Researcher: A tyrosine stands out from a strand at the site on our target, a PqqD family protein from Thermoprotei.

The target sequence is: MSGKVATTYERVKELKPSKAGSELGFDGQNYLVALSENDVYALAAGAYYVWSLCNGEKTVEQIVKEITTELSSVSESKEKIEEEELREPVALILEQLARVGLISYK

The binder, a 117-residue nanobody, starts as: QVQLQESGGGLVQAGGSLRLSCAASGSDFTRYSYGWYRQAPGKQRELVAVIEGEDTSYADSVKGRFTISRDNAKNTVYLQMDSLRPEDTAVYYCNAFLPGPIRPLYWGQGTQVTVSS

The two are predicted to dock like this:
């Protein structure tokens, strides 16, 4: 009998998140994104980067690969960042964004 | 959802003091962290002070002059502003947030502080 609990990444990896909201800029600490005049969110840099990649045309798997490539290309420590290490963290950020309506899955 | 109302702004001479209040309603006050932002004409809104539980932090420009505090019994956050300078002139906004990488911001309508030389 196979297990019934999948990771967040396994549940969403083939879905294509699409971002919502308008950028209001950087406030000195966080990136501000508004869904409406009264629904404004402050995103830490990592969450903002994930959100910015959600164009409705990339799967979560593709987004994770893009982030992995970008982090590996700018790493000063020469420590290699593996895609596997980013899957669940990125998926959890996407789920948090979805809960507040900053993305939706298509 | 929390609702916020600022008060206590006004006109004050340089070197003077003012205390801003931010009354919170609509949700459990103690679950939230609070901040004060300010916005001068033609400038972006900037963070001034934050209180998270008992921990406080301040922008460098106000350290030693401003003190953020909270009164959980009155569901109110305060900004005590001492040694005021003309560059402190702005609309001051209270906000509320929960910890995390994605923080909803609940804003008040703002209160004007004007510091004359």
């Amino acid at each position: 009998m196979s297990g019934k609990v999948a990771t967040t990444y396994e549940r969403v990896k083939e879905l294509k998140p699409s971002k919502a909201g308008s950028e209001l800029g950087f406030d000195g600490q966080n990136y501000l994104v508004a869904l409406s005049e009264n629904d404004v969110y402050a995103l830490a840099a990592g969450a903002y980067y994930v959100w910015s990649l959600c164009n409705g045309e990339k799967t979560v798997e593709q987004i994770v690969k893009e982030i992995t490539t970008e982090l590996s290309s700018v790493s000063e420590s020469k420590e290699k960042i593996e895609e596997e290490e980013l899957r669940e963290p990125v998926a959890l950020i996407l789920e948090q964004l979805a809960r507040v309506g900053l993305i939706s899955y298509k | 959802q929390v609702q916020l109302q600022e008060s206590g702004g006004g006109l004050v001479q340089a070197g003077g003091s003012l205390r801003l209040s931010c009354a919170a309603s609509g949700s459990d006050f103690t679950r939230y962290s609070y901040g004060w932002y300010r916005q001068a004409p033609g400038k972006q809104r900037e963070l001034v002070a934050v209180i998270e539980g008992e921990d406080t932090s301040y922008a460098d420009s106000v350290k030693g002059r401003f003190t953020i505090s909270r009164d959980n019994a009155k569901n109110t956050v305060y900004l005590q502003m001492d040694s005021l300078r003309p560059e402190d002139t702005a609309v001051y906004y209270c906000n509320a947030f929960l910890p995390g990488p994605i923080r909803p911001l609940y804003w008040g309508q703002g209160t004007q502080v004007t510091v004359s030389s």

Numbering runs sequentially along each chain, with no antibody scheme. How should I read the outcomes?

Modeller: Every structure and verdict reflects a computed picture of the interface rather than a laboratory measurement. Each round mutates the best design so far, the incumbent, and is compared with it. The starting nanobody has no reliable placement on the target.

Researcher: What does Leu105Glu do, in the binder's CDR3 loop?

Modeller: It ranks worse. A hydrophobic side chain becomes a negatively charged one, but neither version is placed well enough for contacts to explain the result.

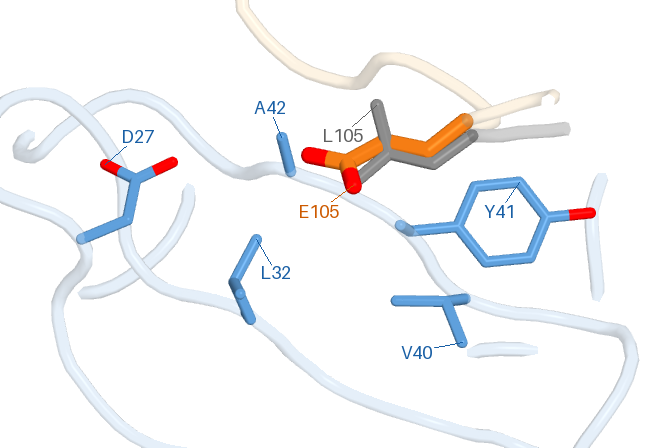
Leu105Glu near target Val40, Tyr41 and Ala42, with the old side chain gray, the new one orange and target residues blue. The close-ups each come from a single predicted structure, whose polar contacts are dashed; the text goes by what most predictions agree on, which may be fewer bonds.

Researcher: And Ile102Tyr + Pro104Trp, in the same loop?

Modeller: The predicted effect is negative. The pair adds two bulky aromatics and removes proline's backbone constraint. The pose remains uncertain, and neither mutation can be blamed separately.

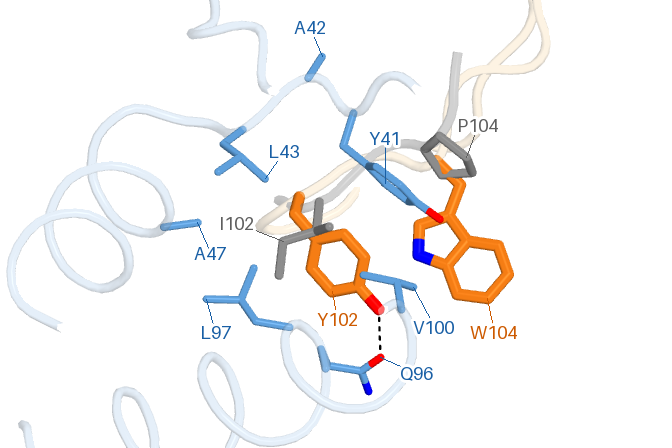
Ile102Tyr + Pro104Trp beside target Tyr41, Leu43 and Leu97.

Researcher: How about Ile102Thr + Pro104Ile?

Modeller: That pair is predicted to be deleterious. Threonine keeps isoleucine's branching but adds a hydroxyl, while position 104 gains a larger hydrocarbon. There are no dependable contacts to compare.

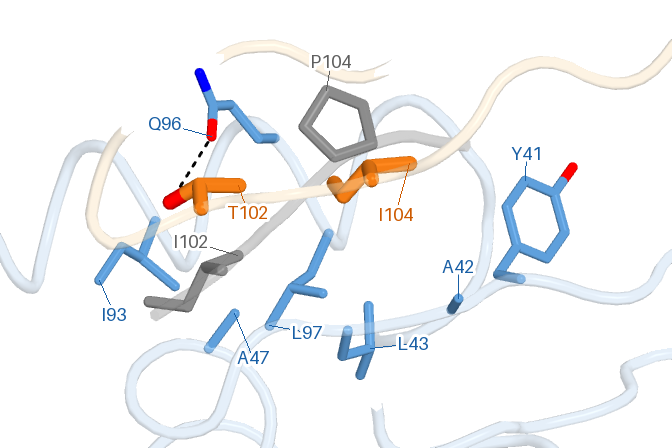
Ile102Thr + Pro104Ile near target Tyr41, Leu43 and Leu97, with the old binder laid onto the new pose.

Researcher: What comes of Ile102Ser + Leu105Ala?

Modeller: Predicted binding is reduced. Both side chains shrink, leaving less hydrophobic surface to bury, although without a settled pose that explanation is only a guess.

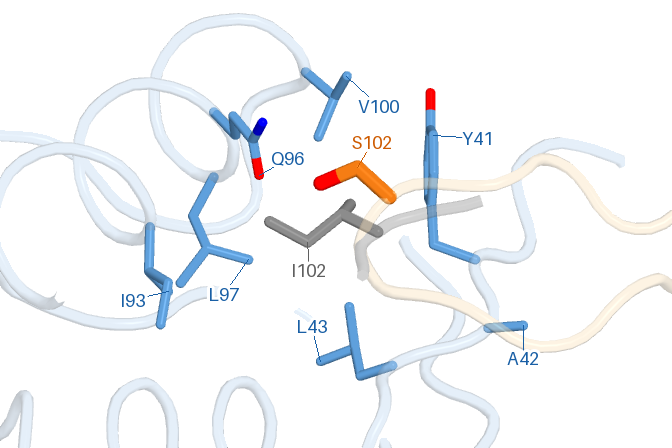
Ile102Ser among target Leu43, Gln96 and Leu97.

Researcher: And Leu105Ser by itself?

Modeller: It ranks below the incumbent. Serine is small and polar where leucine is large and greasy, and the nanobody's position stays unresolved.

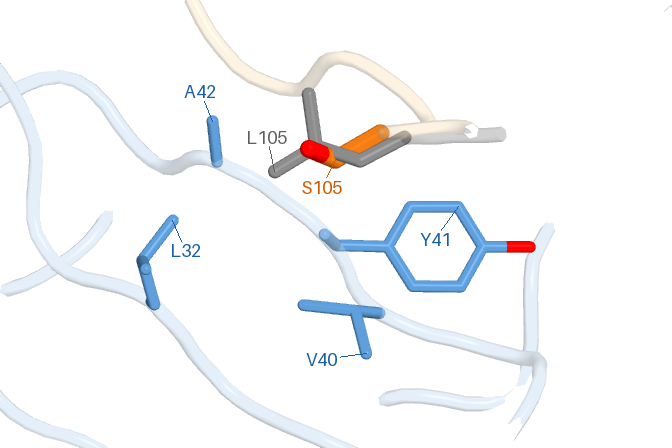
Leu105Ser near target Leu32, Val40 and Ala42.

Researcher: What about Leu105Asn?

Modeller: The predicted effect is negative, so the starting design stays. Asparagine roughly resembles leucine in shape but ends in a polar amide. That hints at a need for hydrophobicity, with no trustworthy contacts to confirm it.

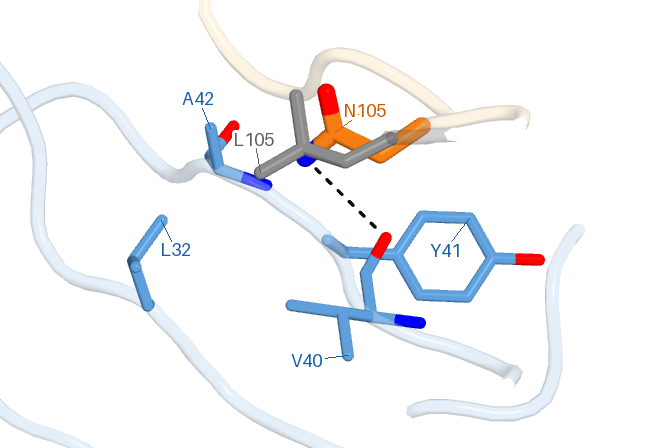
Leu105Asn alongside target Val40, Tyr41 and Ala42.

Researcher: How does Arg103Phe + Leu105Ile fare?

Modeller: It ranks worse. CDR3 trades a positive charge for an aromatic ring, and the branch at 105 moves closer to the backbone. The placement is still uncertain, and this round cannot separate the two effects.

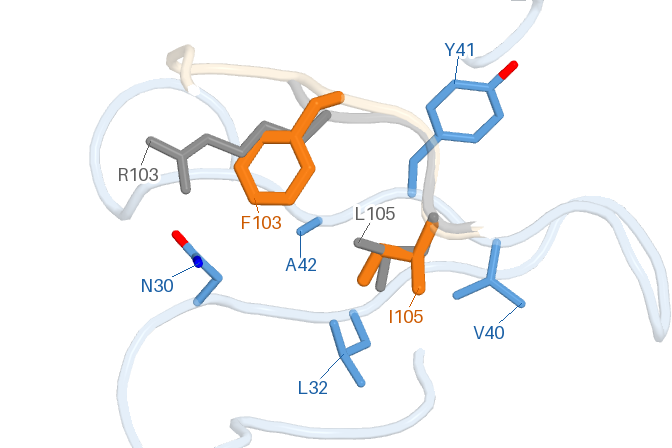
Arg103Phe + Leu105Ile near target Asn30, Val40 and Ala42.

Researcher: What happens with Pro101Met, also in CDR3?

Modeller: The modelled interface improves, and this becomes the incumbent. Where the proline version has no clear pose, Met101 forms a backbone-to-backbone hydrogen bond with target Ala44 and rests against Ala44, Gly46, Ala47 and Ile93. Methionine supplies the backbone NH that proline lacks, plus a flexible hydrophobic side chain that can lie over small residues. Either could contribute.

The rest of the loop is now readable too. Binder Arg103 and Leu105 make backbone hydrogen bonds with target Ala42 and Val40 respectively, so CDR3 runs alongside the target's strand.

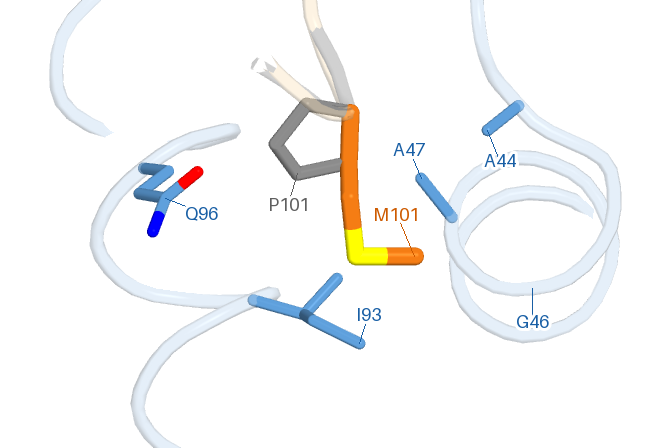
Pro101Met with target Ala44, Gly46, Ala47 and Ile93.

Researcher: With Met101 carried forward, what does Ile102Phe do?

Modeller: It ranks far worse. Ile102 nestles against target Leu43, Ala47, Gln96 and Leu97, a mostly hydrophobic patch between strand and helices. With phenylalanine the pose is no longer reliable, plausibly because the rigid ring does not fit there.

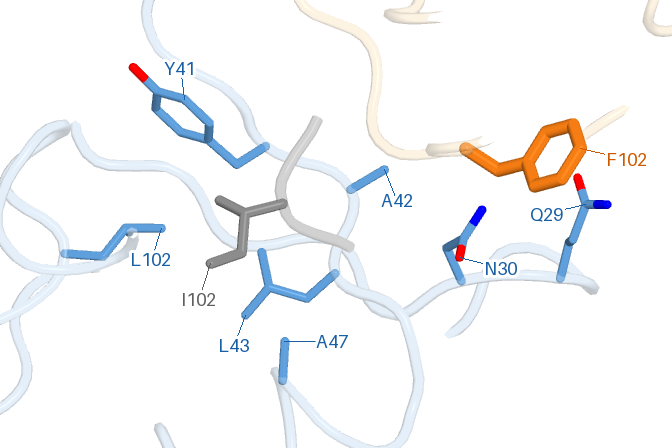
Ile102Phe laid onto the earlier design's pose, near target Tyr41, Leu43 and Ala47.

Researcher: And Ile102Leu + Arg103Asp?

Modeller: Predicted binding is sharply reduced. The incumbent has Ile102's hydrophobic contacts and Arg103's backbone bond to target Ala42, whereas the variant cannot be placed with confidence. Altered branching at 102 or charge reversal at 103 could be responsible, and aspartate is also generally a poor strand former.

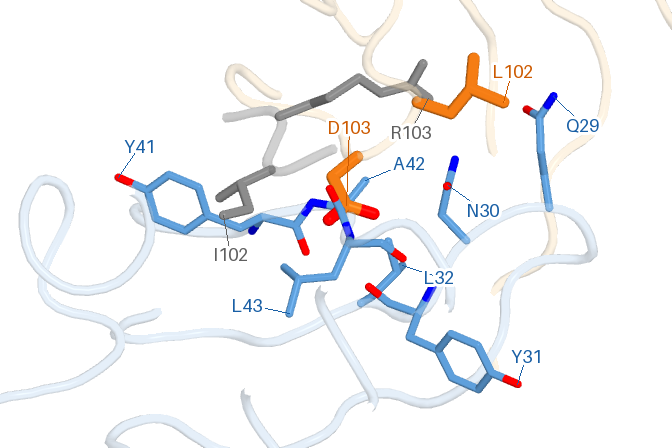
Ile102Leu + Arg103Asp laid onto the earlier design's pose, near target Asn30, Ala42 and Leu43.

Researcher: What about Pro99Lys, earlier in CDR3?

Modeller: It is predicted to be deleterious. Pro99 has no consistent contact with the target, yet the lysine version loses the defined pose. Contacts don't explain this, though the proline may help hold the loop in shape.

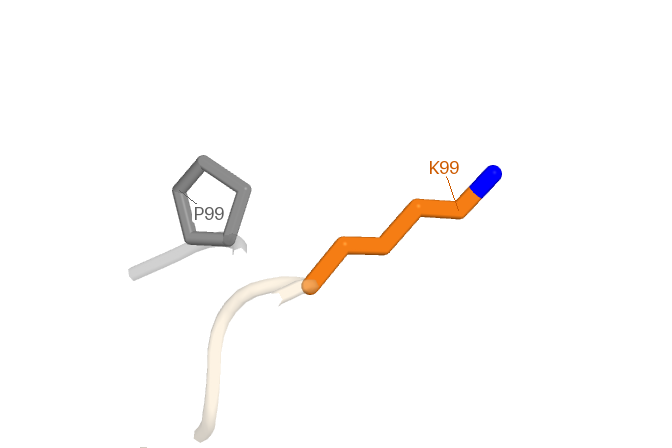
Pro99Lys, with no target residue close enough to draw.

Researcher: How does Leu105Phe compare?

Modeller: It ranks worse. Besides its backbone bond to target Val40, Leu105 lies against Val40 and Ala42. Phenylalanine leaves the placement in doubt, which suggests that hydrophobicity alone is insufficient on this small aliphatic surface.

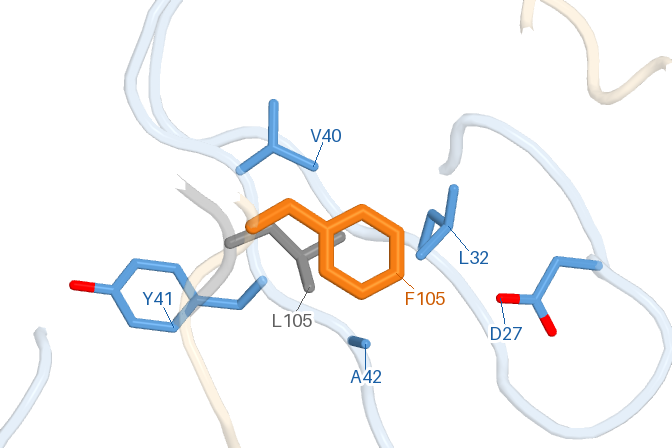
Leu105Phe near target Leu32, Val40 and Ala42.

Researcher: What is the verdict on Ile102Val + Pro104Leu?

Modeller: The pair is predicted to be beneficial, and both mutations join Met101 in the incumbent. Val102 keeps target Leu43 and Leu97 but gives up Ala47 and Gln96. At 104, proline touches only target Tyr41, while leucine reaches Asp39 as well. The longer reach, or a backbone freer to follow the strand, may help, but neither mutation can take the credit alone.

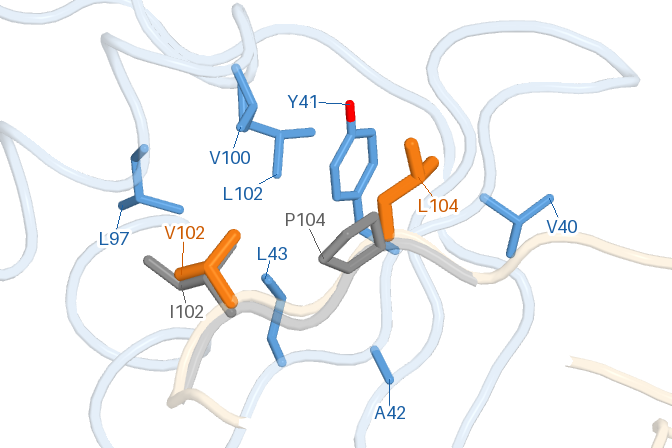
Ile102Val + Pro104Leu with target Tyr41, Leu43 and Leu97.

Researcher: On that background, what does Leu105Met give?

Modeller: The modelled interface deteriorates markedly. Methionine retains the backbone bond to target Val40 and the contacts with Val40 and Ala42. It even adds Tyr41, while binder Val102 picks up target Gln96. Those contacts don't account for the drop; perhaps the flexible, unbranched chain fits less snugly than leucine.

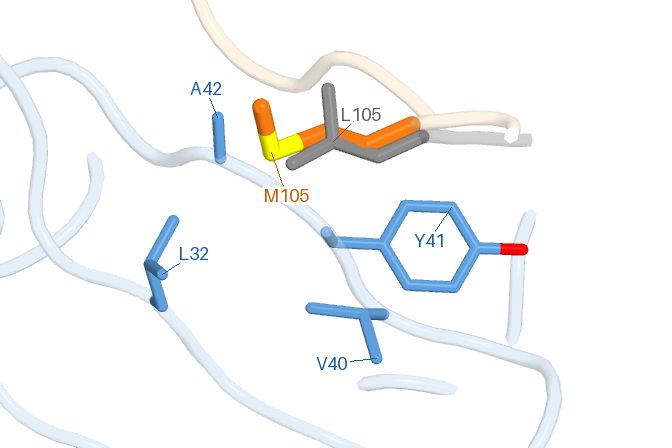
Leu105Met beside target Val40, Tyr41 and Ala42.

Researcher: And Leu105Tyr?

Modeller: The predicted effect is strongly negative. Leucine's seat on target Val40 and Ala42 gives way to an uncertain pose. Taken with phenylalanine, this suggests that an aromatic ring is a poor shape for the spot.

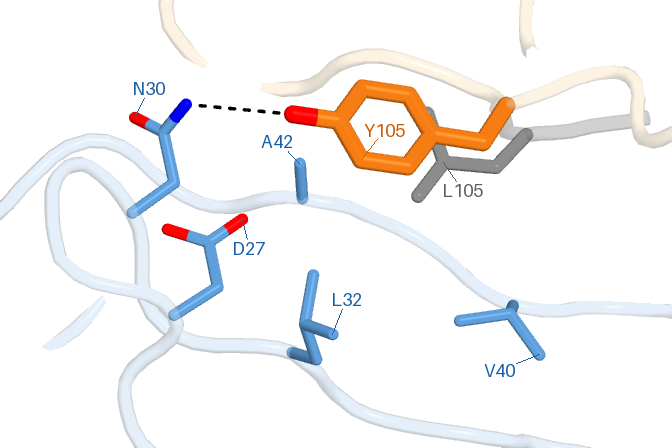
Leu105Tyr near target Asp27, Leu32, Val40 and Ala42.

Researcher: What does Leu104Val do?

Modeller: It ranks worse. Valine still leans on target Tyr41 but no longer reaches Asp39, and a new contact between binder Val102 and target Gln96 apparently does not compensate. Side-chain length seems useful at 104.

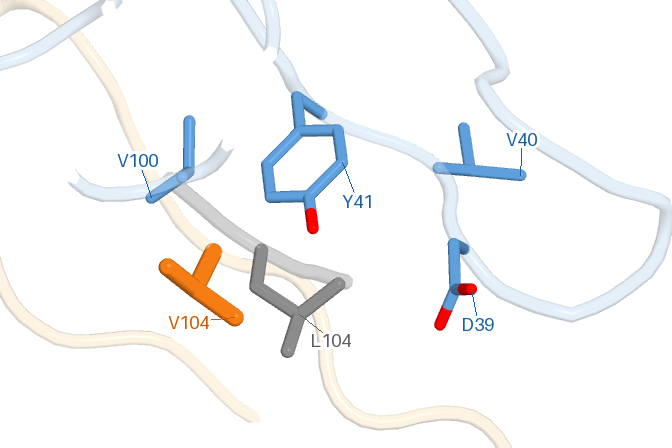
Leu104Val with target Asp39, Val40 and Tyr41.

Researcher: How does Val102Met fare?

Modeller: It is predicted to be strongly deleterious. Valine tucks against target Leu43 and Leu97, while the methionine version has no dependable placement. Like the phenylalanine result at this position, that suggests the patch suits a compact hydrophobic side chain better than a long or bulky one.

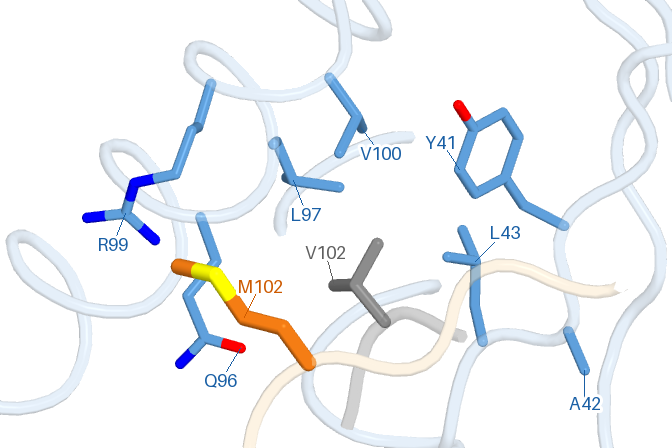
Val102Met laid onto the earlier design's pose, near target Leu43, Gln96 and Leu97.

Researcher: And Leu104Lys?

Modeller: Predicted binding is improved, and Lys104 enters the incumbent. Leucine merely touches target Asp39 and Tyr41. Lysine keeps the Tyr41 contact and forms a salt bridge with Asp39. It probably suits both neighbours, offering a hydrocarbon stem to the ring and a positive tip to the carboxylate. Elsewhere, binder framework residue Gln44 gains a hydrogen bond to the backbone of target Leu24, and binder Val102 meets target Gln96.

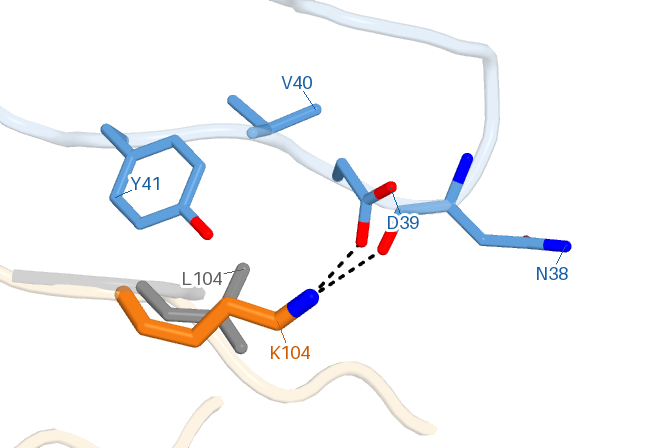
Leu104Lys beside target Asn38, Asp39 and Tyr41.

Researcher: With Lys104 in place, what does Leu105Ile do by itself?

Modeller: It ranks far worse, so leucine stays. Isoleucine preserves the backbone bond to target Val40 and the contacts with Val40 and Ala42, and adds Tyr41. Binder Arg103 gains a hydrogen bond to target Asn30, while binder Gln44 loses its bond to target Leu24. Branching next to the backbone may shift how the nanobody sits, but these exchanges don't clearly explain so large a drop.

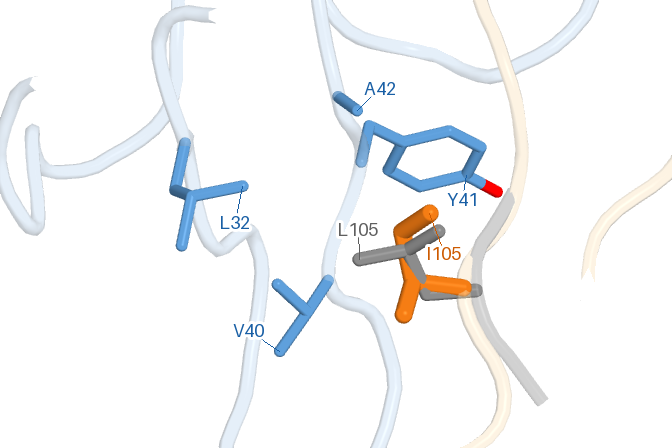
Leu105Ile beside target Val40, Tyr41 and Ala42.

Researcher: Which design is best overall?

Modeller: The one carrying Pro101Met + Ile102Val + Pro104Lys. It ranks far better than the start, and its interface is predicted with moderate confidence.

Its sequence is: QVQLQESGGGLVQAGGSLRLSCAASGSDFTRYSYGWYRQAPGKQRELVAVIEGEDTSYADSVKGRFTISRDNAKNTVYLQMDSLRPEDTAVYYCNAFLPGMVRKLYWGQGTQVTVSS

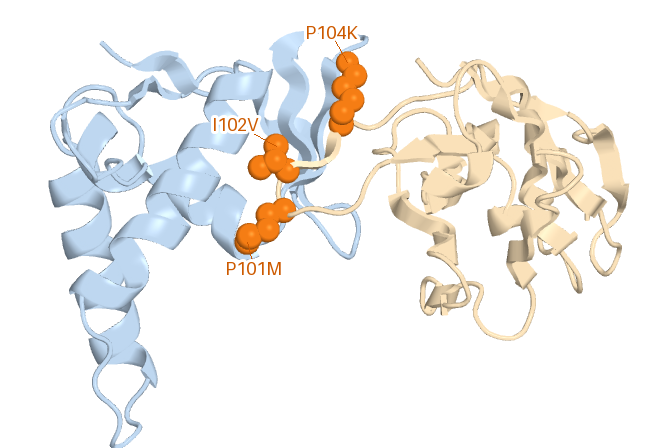
The whole final complex, with the target pale blue, the binder pale orange, and the side chains from Pro101Met + Ile102Val + Pro104Lys as orange spheres.

Researcher: So what does this target want from a binder?

Modeller: The predictions favor a CDR3 that pairs with the target's strand, with backbone hydrogen bonds from binder positions 101, 103 and 105 to target Ala44, Ala42 and Val40 respectively. The framework extends the interface: binder Tyr37 and Leu47 hydrogen-bond to target Asp27, and binder Gln44 to the backbone of target Leu24, although no round tests those positions.

Among the binder's side chains, methionine is favored over proline at 101, lying across target Ala44, Gly46, Ala47 and Ile93. Position 102 appears to need a compact, beta-branched hydrophobic residue, valine or isoleucine, against target Leu43 and Leu97. At 104, lysine does best, spanning target Tyr41 to pair with Asp39. At 105, leucine outranks every replacement tried. Arginine remains at 103, though its alternatives appear only in paired mutations.

The predictions argue against aromatics or methionine at binder position 102, against polar, acidic or aromatic residues at 105, and against lysine in place of Pro99. Even methionine and isoleucine rank far worse at 105 while touching more of the target, so the fit of a side chain seems to matter more than extra contacts.